The target was a long-chain-fatty-acid–CoA ligase from Strongyloidea, possibly just one domain of it, and the starting design was an 86-residue minibinder.

Target sequence: MSYREVEAKVSVVAAGLKDLATGDEPKVVIFAETRAHWLITALACFRANIPIVTVYATLGEDAIAHAIDETGSSILVTSSELLVKVVNLGKRCASLHTLVYFPKVDKAAPEPDLTQFQYVYIT

Starting binder sequence: MYVIVFVGNLIMLFRFNPVPEGLDATVPFRYRRDGRDYVGLLRRRNGRLVPERDFDRLSPAEKREVLRVFREQMRRWSRAFRFLRQ

Here is the predicted structure of the unmutated complex.
Amino acid sequence: MSYREVEAKVSVVAAGLKDLATGDEPKVVIFAETRAHWLITALACFRANIPIVTVYATLGEDAIAHAIDETGSSILVTSSELLVKVVNLGKRCASLHTLVYFPKVDKAAPEPDLTQFQYVYIT
Amino acid sequence: MYVIVFVGNLIMLFRFNPVPEGLDATVPFRYRRDGRDYVGLLRRRNGRLVPERDFDRLSPAEKREVLRVFREQMRRWSRAFRFLRQ
């Protein structure tokens, strides 16, 4: 991914996150599979001035839920490949209302049921 | 702007204001062991890392983990900041 491609994506994601970051002290949890997804999200949060909560992609559901509950985070940004790990977090984490994810580039695989989240966006 | 990092029993808080290279930084952390919280600070002064408060009460393995996470995160965010300066 070229530098210009990263910057273009950061601008789009930052604008979207700025619109989604409502309420008192909104925070974005980054649960990203690739360095590019992590970097784009992190840069977008800096541009939108939104605090970040980082969790490693290797963590299980319990550890992710704990991080969200401890911080009161409302927005989760993740990759399509990690969606199966987060499908139950919408009910489990009272503060978490919004899911944002990077789509698959190549083959469409069935997406899991995301109805536990009040808001779902594809970046 | 700040970043909260969760790694196992460790929480670490990074505040990112415009800070010239080589200036002091203060990074609070909380380490939970057996239901008890150990709350400390990692200060960077004159290029040296100075742990404070409850850091001394951690086990040797716990101290190593706190320092490992701090160094890993500093490298990670330094990389991200190079993009922001362009």

The site combined a target strand, Ile52 to Val55, with the helices around it. The binder's first strand paired with that strand, while its helix lay against a hydrophobic patch including target Trp38, Leu43 and Phe46. Target Tyr56 and Glu70 offered polar contacts. Every structure and outcome here was computed, and none was measured. Each mutant was compared with its parent, the best design up to that point.

## Mutant 1

Ile4Glu/Trp77Phe ranked worse than the starting design. Glu4, in the binder's first strand, kept its backbone hydrogen bonds and formed a salt bridge with target Lys27, but left target Thr71. In the helix, Phe77 still touched target Trp38 and Phe46 but no longer reached Ala42, Ile52 or Thr54. The lost packing may have outweighed the new charge pair.

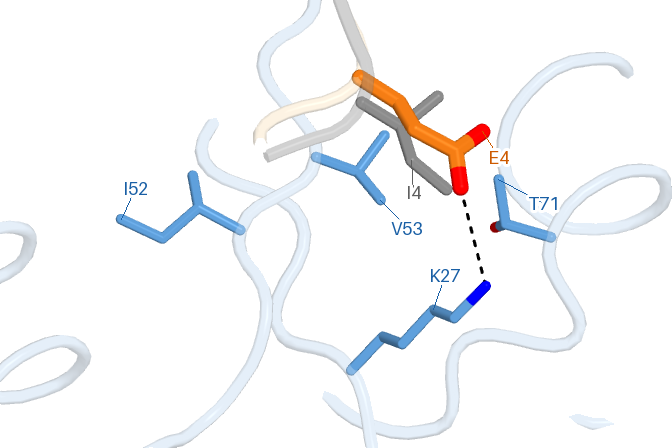
Ile4Glu is shown with target Lys27, Ile52, Val53 and Thr71, with the old side chain gray, the new one orange and target residues blue. The close-ups each come from a single predicted structure, whose polar contacts are dashed; the text counts only contacts that most of the models share.

## Mutant 2

With Arg30Asp/Glu72Asp, predicted binding was far weaker. Binder Asp72 kept the hydrogen bond to target Tyr56, but the third strand lost its salt bridge from Arg30 to target Glu70, and the pose shifted. Putting an acid near another acid was a plausible cause.

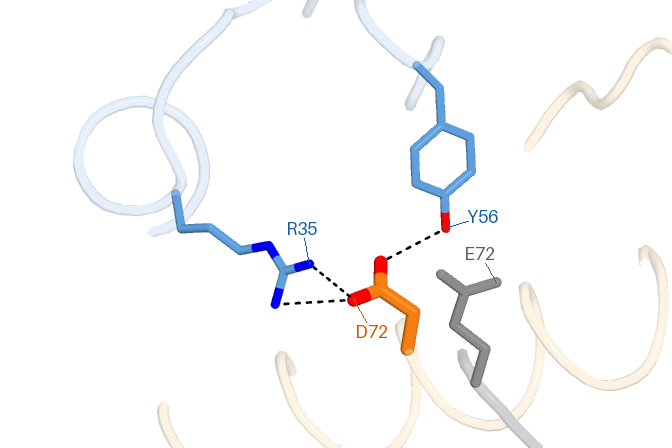
Glu72Asp is shown with target Arg35 and Tyr56.

## Mutant 3

Val7Phe/Ile11Arg ranked better and became the parent. Binder Phe7 lay against target Tyr56, as valine had. In the second strand, Ile11 had only grazed target Glu70, whereas the long, positive arginine formed a salt bridge with it. That pairing may explain the gain, although neither edit was tested alone.

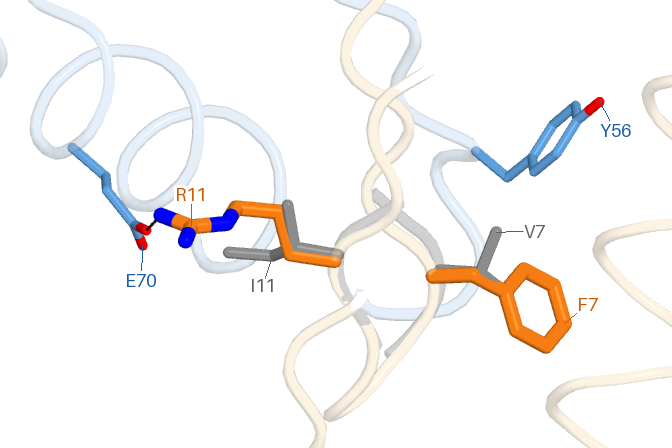
Val7Phe and Ile11Arg are shown with target Tyr56 and Glu70.

## Mutant 4

Tyr2Phe/Phe16Leu/Arg76Pro was far inferior by the score, and could not be placed confidently on the target. In the parent, Tyr2 had touched target Lys27 and Pro51, Phe16 had met target Phe46, and Arg76 had rested on target Trp38. Proline at 76 could have disrupted the binder's helix, but the other edits may have contributed.

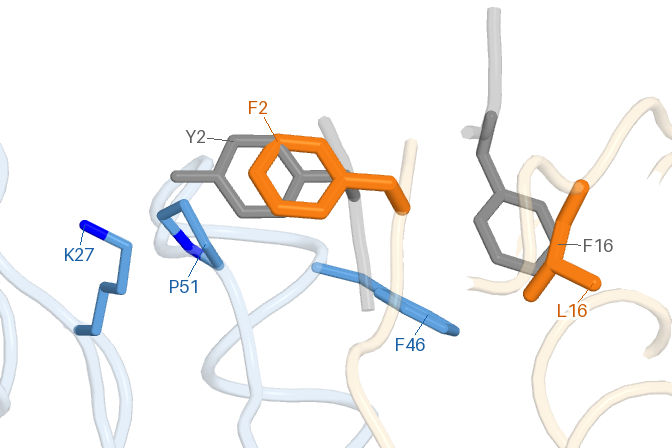
Tyr2Phe and Phe16Leu are shown with target Lys27, Phe46 and Pro51.

## Mutant 5

Phe6Tyr/Phe81Leu/Phe83Ile ranked far worse, again without a reliable pose. Binder Phe6 had sat among target Val53, His66, Ala67, Glu70 and Thr71, where an added hydroxyl might fit poorly. On the helix, Phe81 had covered target Phe46, and Phe83 had covered target Tyr3, Val6 and Leu43. Smaller side chains might not span those surfaces.

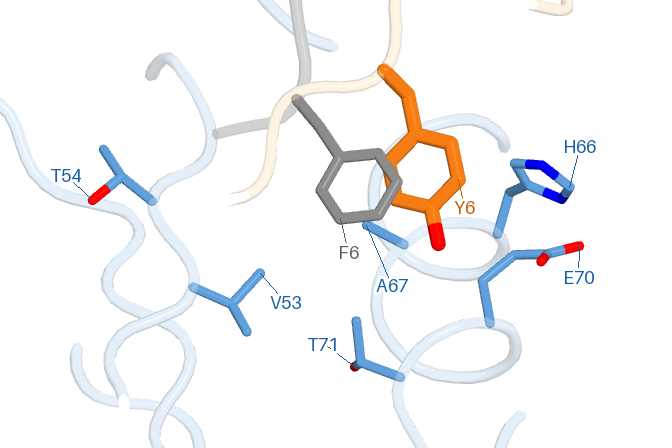
Phe6Tyr is shown with target Val53, Thr54, His66, Ala67, Glu70 and Thr71.

## Mutant 6

Predicted binding fell steeply for Gln73Met/Phe83Asp. Binder Met73 lacked glutamine's hydrogen bond to target Tyr56. Asp83 made a backbone hydrogen bond to target Tyr3 and still touched Leu43, but gave up the ring's packing against target Tyr3 and Val6. A carboxylate was probably a poor match for this oily surface.

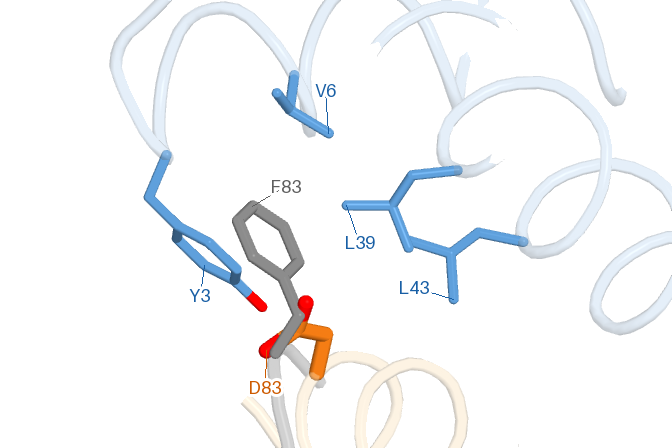
Phe83Asp is shown with target Tyr3, Val6, Leu39 and Leu43.

## Mutant 7

Met1Phe/Ile4Leu/Glu72Asp also ranked far worse. Binder Phe1 retained target Phe46 and Ile52 but lost Cys45, Ile50 and Pro51, which the flexible methionine had reached. Leu4 kept its backbone pairing, while neighboring Tyr2 lost its own to target Ile52. Asp72 hydrogen-bonded to target Tyr56, which apparently did not make up for a loosened strand end.

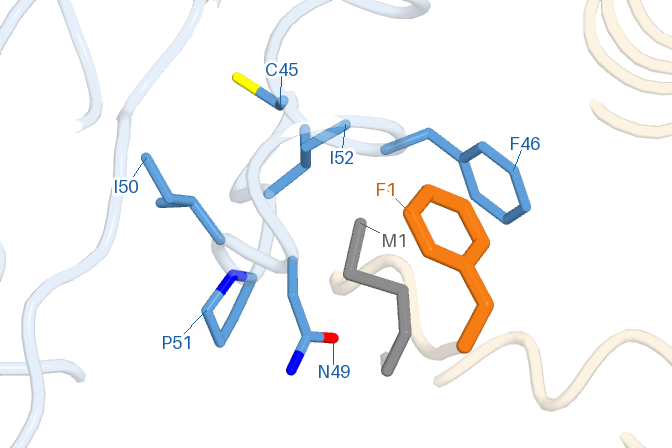
Met1Phe is shown with target Cys45, Phe46, Asn49, Ile50, Pro51 and Ile52.

## Mutant 8

Leu13Asp/Ser78Glu was superior by the score and was carried forward. Neither binder position, in the second strand and the helix respectively, made lasting contact with the target before or after. Elsewhere, binder Ile4 gained target Lys27, and Met1 lost target Ile50, Pro51 and Ile52. These contacts did not explain the improvement.

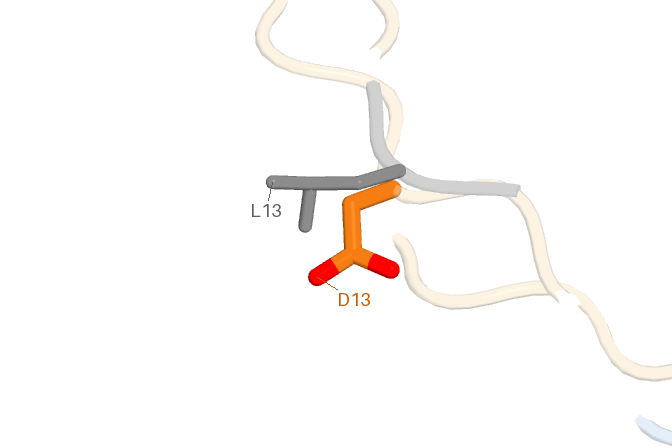
Leu13Asp is shown, with no target residue close enough to be drawn.

## Mutant 9

Arg30Gln/Phe81Tyr weakened predicted binding. Neutral Gln30 could not keep the salt bridge to target Glu70, and the bridge from binder Arg11 disappeared too. The more polar Tyr81 came away from target Phe46. Either the lost charge pairing or the lost ring packing could have been responsible.

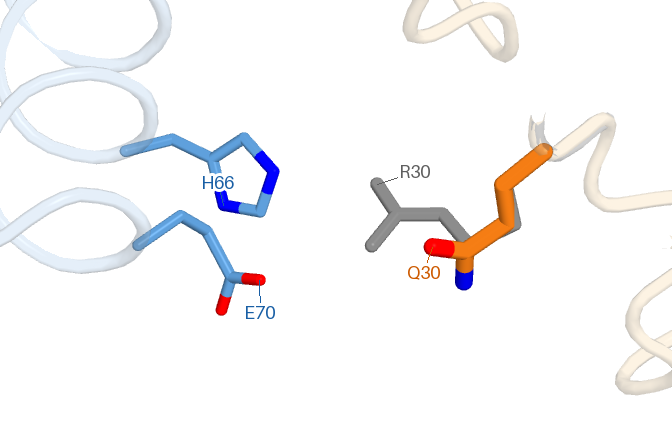
Arg30Gln is shown with target His66 and Glu70.

## Mutant 10

Phe6Lys/Gln73Tyr ranked far below the parent and yielded no trustworthy complex. Lysine brought a charge to where the binder's ring had nestled between the target's strand and helix. Tyrosine replaced the slimmer amide that had hydrogen-bonded to target Tyr56. Both were plausible liabilities.

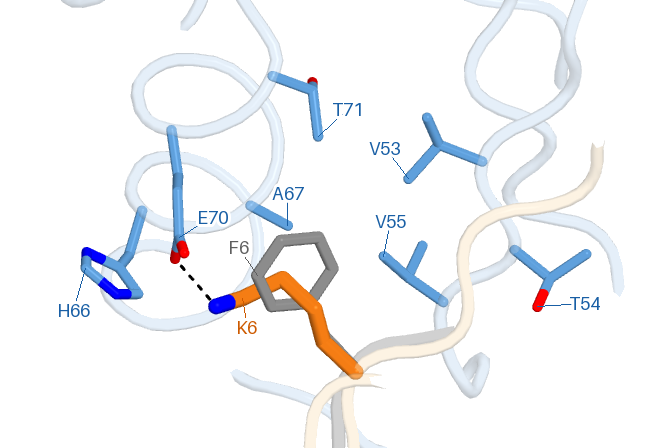
Phe6Lys is shown with target Val53, Thr54, Val55, His66, Ala67, Glu70 and Thr71.

## Mutant 11

For Met1Asn/Arg11His, predicted binding was much weaker and the pose was uncertain. Binder Met1 had touched target Phe46, a poor partner for a small polar amide. Histidine, shorter than arginine and mostly neutral, was unlikely to preserve the salt bridge to target Glu70.

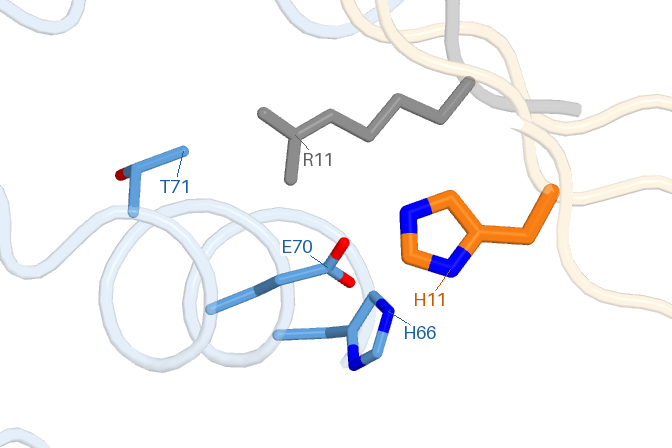
Arg11His, laid onto the parent's pose, is shown with target His66, Glu70 and Thr71.

## Mutant 12

Val3Ile/Ala80Leu was inferior by the score. Binder Ile3 met target Phe46 and Ile52 just as valine had. In the helix, Ala80 had skimmed target Leu39 and Leu43, while Leu80 pressed against both and against Phe46. Crowding was possible, but the contacts offered no clear reason for the decline.

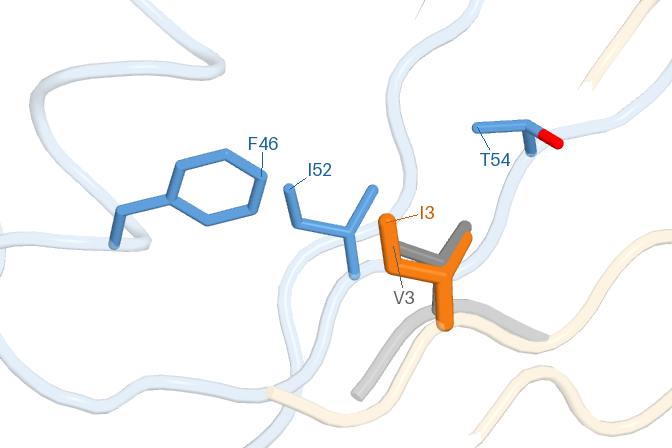
Val3Ile is shown with target Phe46, Ile52 and Thr54.

## Mutant 13

Phe7Glu/Tyr38Phe/Glu65Arg strengthened predicted binding and became the parent. Binder Glu7 still lay against target Tyr56, while binder positions 38, in the fourth strand, and 65, in the helix, stayed off the target. Binder Phe6 gained packing with target Val55 and a backbone hydrogen bond to Tyr56, and binder Gln86 gained a hydrogen bond to target Tyr3. The longer strand pairing may have helped, though no single edit could be credited.

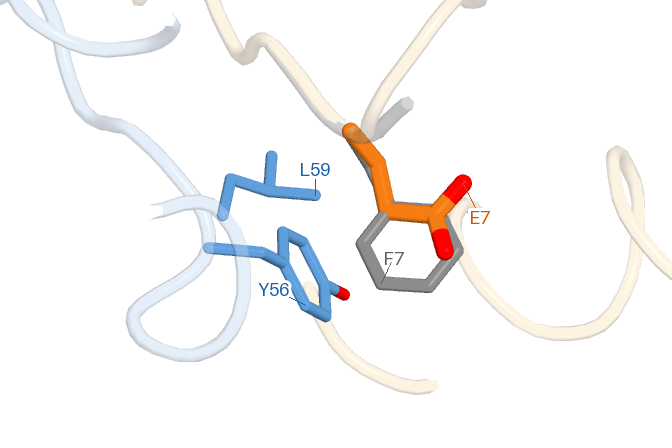
Phe7Glu is shown with target Tyr56 and Leu59.

## Mutant 14

Glu7Trp/Leu84Val ranked worse. Binder Trp7 still touched target Tyr56, and the shorter Val84 still touched target Leu43. However, binder Phe6 lost target Val55, and Gln73 lost its hydrogen bond to target Tyr56. The bulky indole may have disturbed its neighbors.

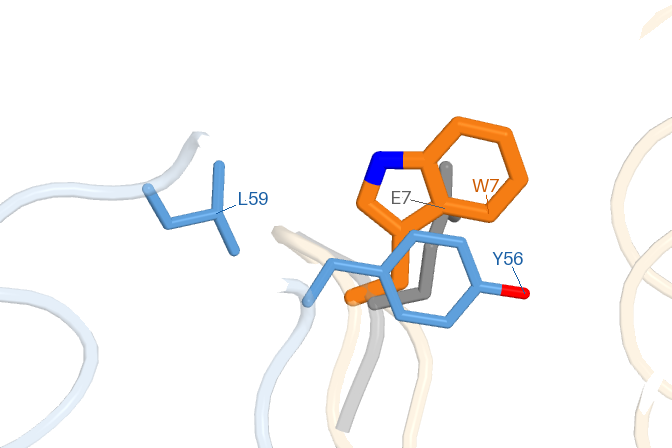
Glu7Trp is shown with target Tyr56 and Leu59.

## Mutant 15

Glu72Tyr/Gln73Ile was far inferior by the score. Both original helix residues had hydrogen-bonded to target Tyr56. Tyr72 merely rested against it, Ile73 lost steady contact, and binder Val5 also came away from it. This suggested that the target's tyrosine favored polar partners on the helix.

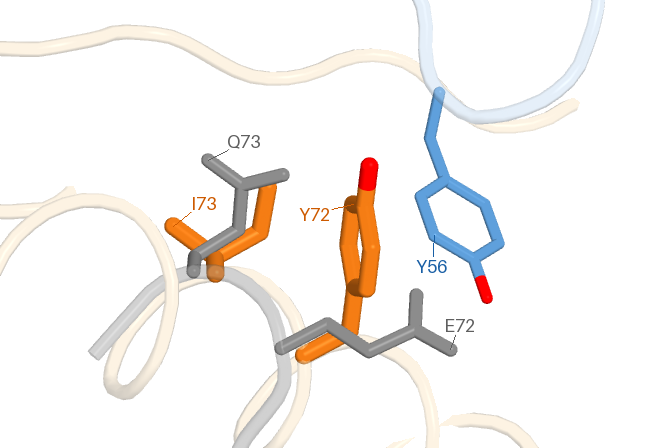
Glu72Tyr and Gln73Ile are shown with target Tyr56.

## Mutant 16

Arg11Pro/Glu78Ser ranked far worse, with no dependable pose. Proline removed the charge that had paired with target Glu70 and may have distorted the binder's second strand. Position 78 had been off the interface, and earlier parents had docked with serine there, so proline was the likelier cause.

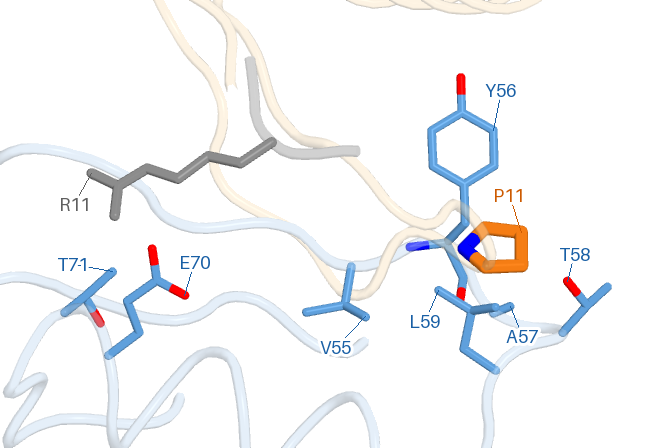
Arg11Pro, laid onto the parent's pose, is shown with target Val55, Tyr56, Ala57, Thr58, Leu59, Glu70 and Thr71.

## Mutant 17

Predicted binding was weaker with Phe6Ile/Gln86Asn. Binder Ile6 kept target Ala67, Glu70 and Thr71, but lost Val53, Val55 and His66, along with the backbone hydrogen bonds to target Thr54 and Tyr56. At the binder's tail, the shorter Asn86 touched target Tyr3 without hydrogen-bonding to it. Hydrophobicity alone seemed insufficient at position 6.

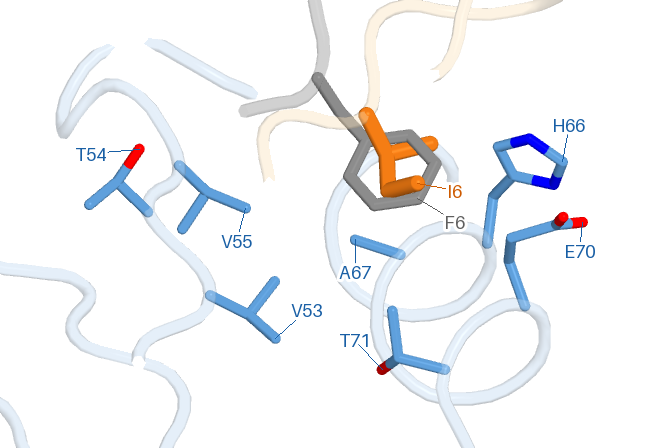
Phe6Ile is shown with target Val53, Thr54, Val55, His66, Ala67, Glu70 and Thr71.

## Mutant 18

Val5Phe/Glu7Pro ranked far worse. Binder Phe5 extended valine's contact with target Tyr56 to Thr54 and Val55, and Pro7 still touched that tyrosine. Between them, however, binder Phe6 lost its packing with target Val55 and its backbone hydrogen bond to Tyr56. Added bulk or proline's rigid backbone may have bent the strand out of line.

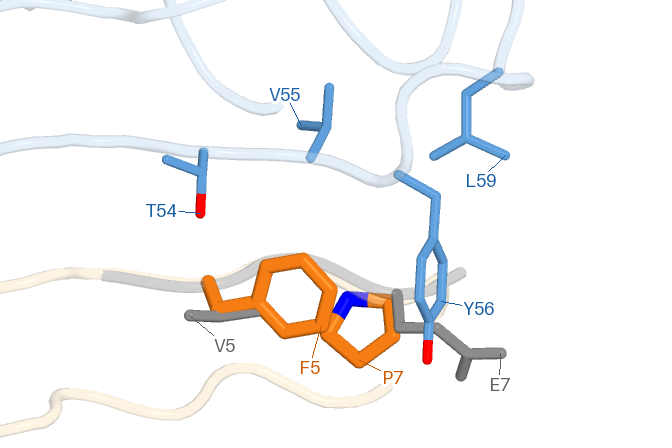
Val5Phe and Glu7Pro are shown with target Thr54, Val55, Tyr56 and Leu59.

## The final design

Mutant 13 was the best overall. It carried Val7Glu/Ile11Arg/Leu13Asp/Tyr38Phe/Glu65Arg/Ser78Glu relative to the start, ranked far better, and had a confidently predicted interface.

Final binder sequence: MYVIVFEGNLRMDFRFNPVPEGLDATVPFRYRRDGRDFVGLLRRRNGRLVPERDFDRLSPAEKRRVLRVFREQMRRWERAFRFLRQ

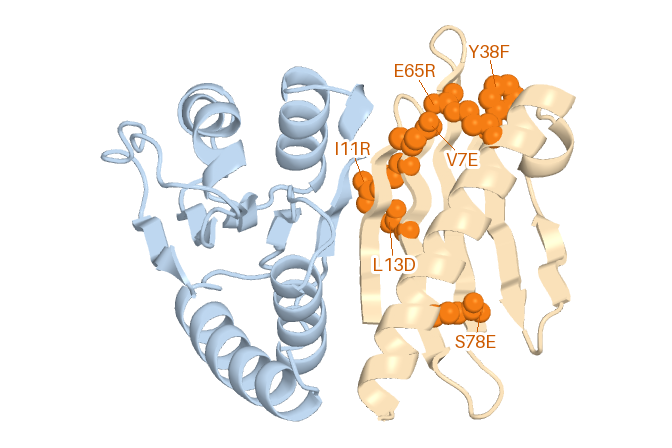
The final complex is shown with the target pale blue, the binder pale orange and the side chains that differ from the start as orange spheres.

Because edits always came in groups, the preferences at individual positions remained inferences. The predictions favored a binder strand paired with the target backbone from Ile52 to Tyr56, with phenylalanine at binder position 6 filling the space between target Val53 and Thr71. They favored arginines at binder 11 and 30 facing target Glu70, and hydrogen-bonding side chains at 72 and 73, especially Gln73, facing target Tyr56. The target's hydrophobic patch was best covered by large nonpolar side chains: binder Trp77, Phe81, Phe83 and Leu84.

The predictions disfavored prolines within the binder's strands or helix, smaller or more polar replacements for its interface aromatics, and loss of positive charge beside target Glu70. Extra bulk at binder 3, 5 or 80, or tryptophan at 7, appeared only in mutants that ranked worse, even when it added contact.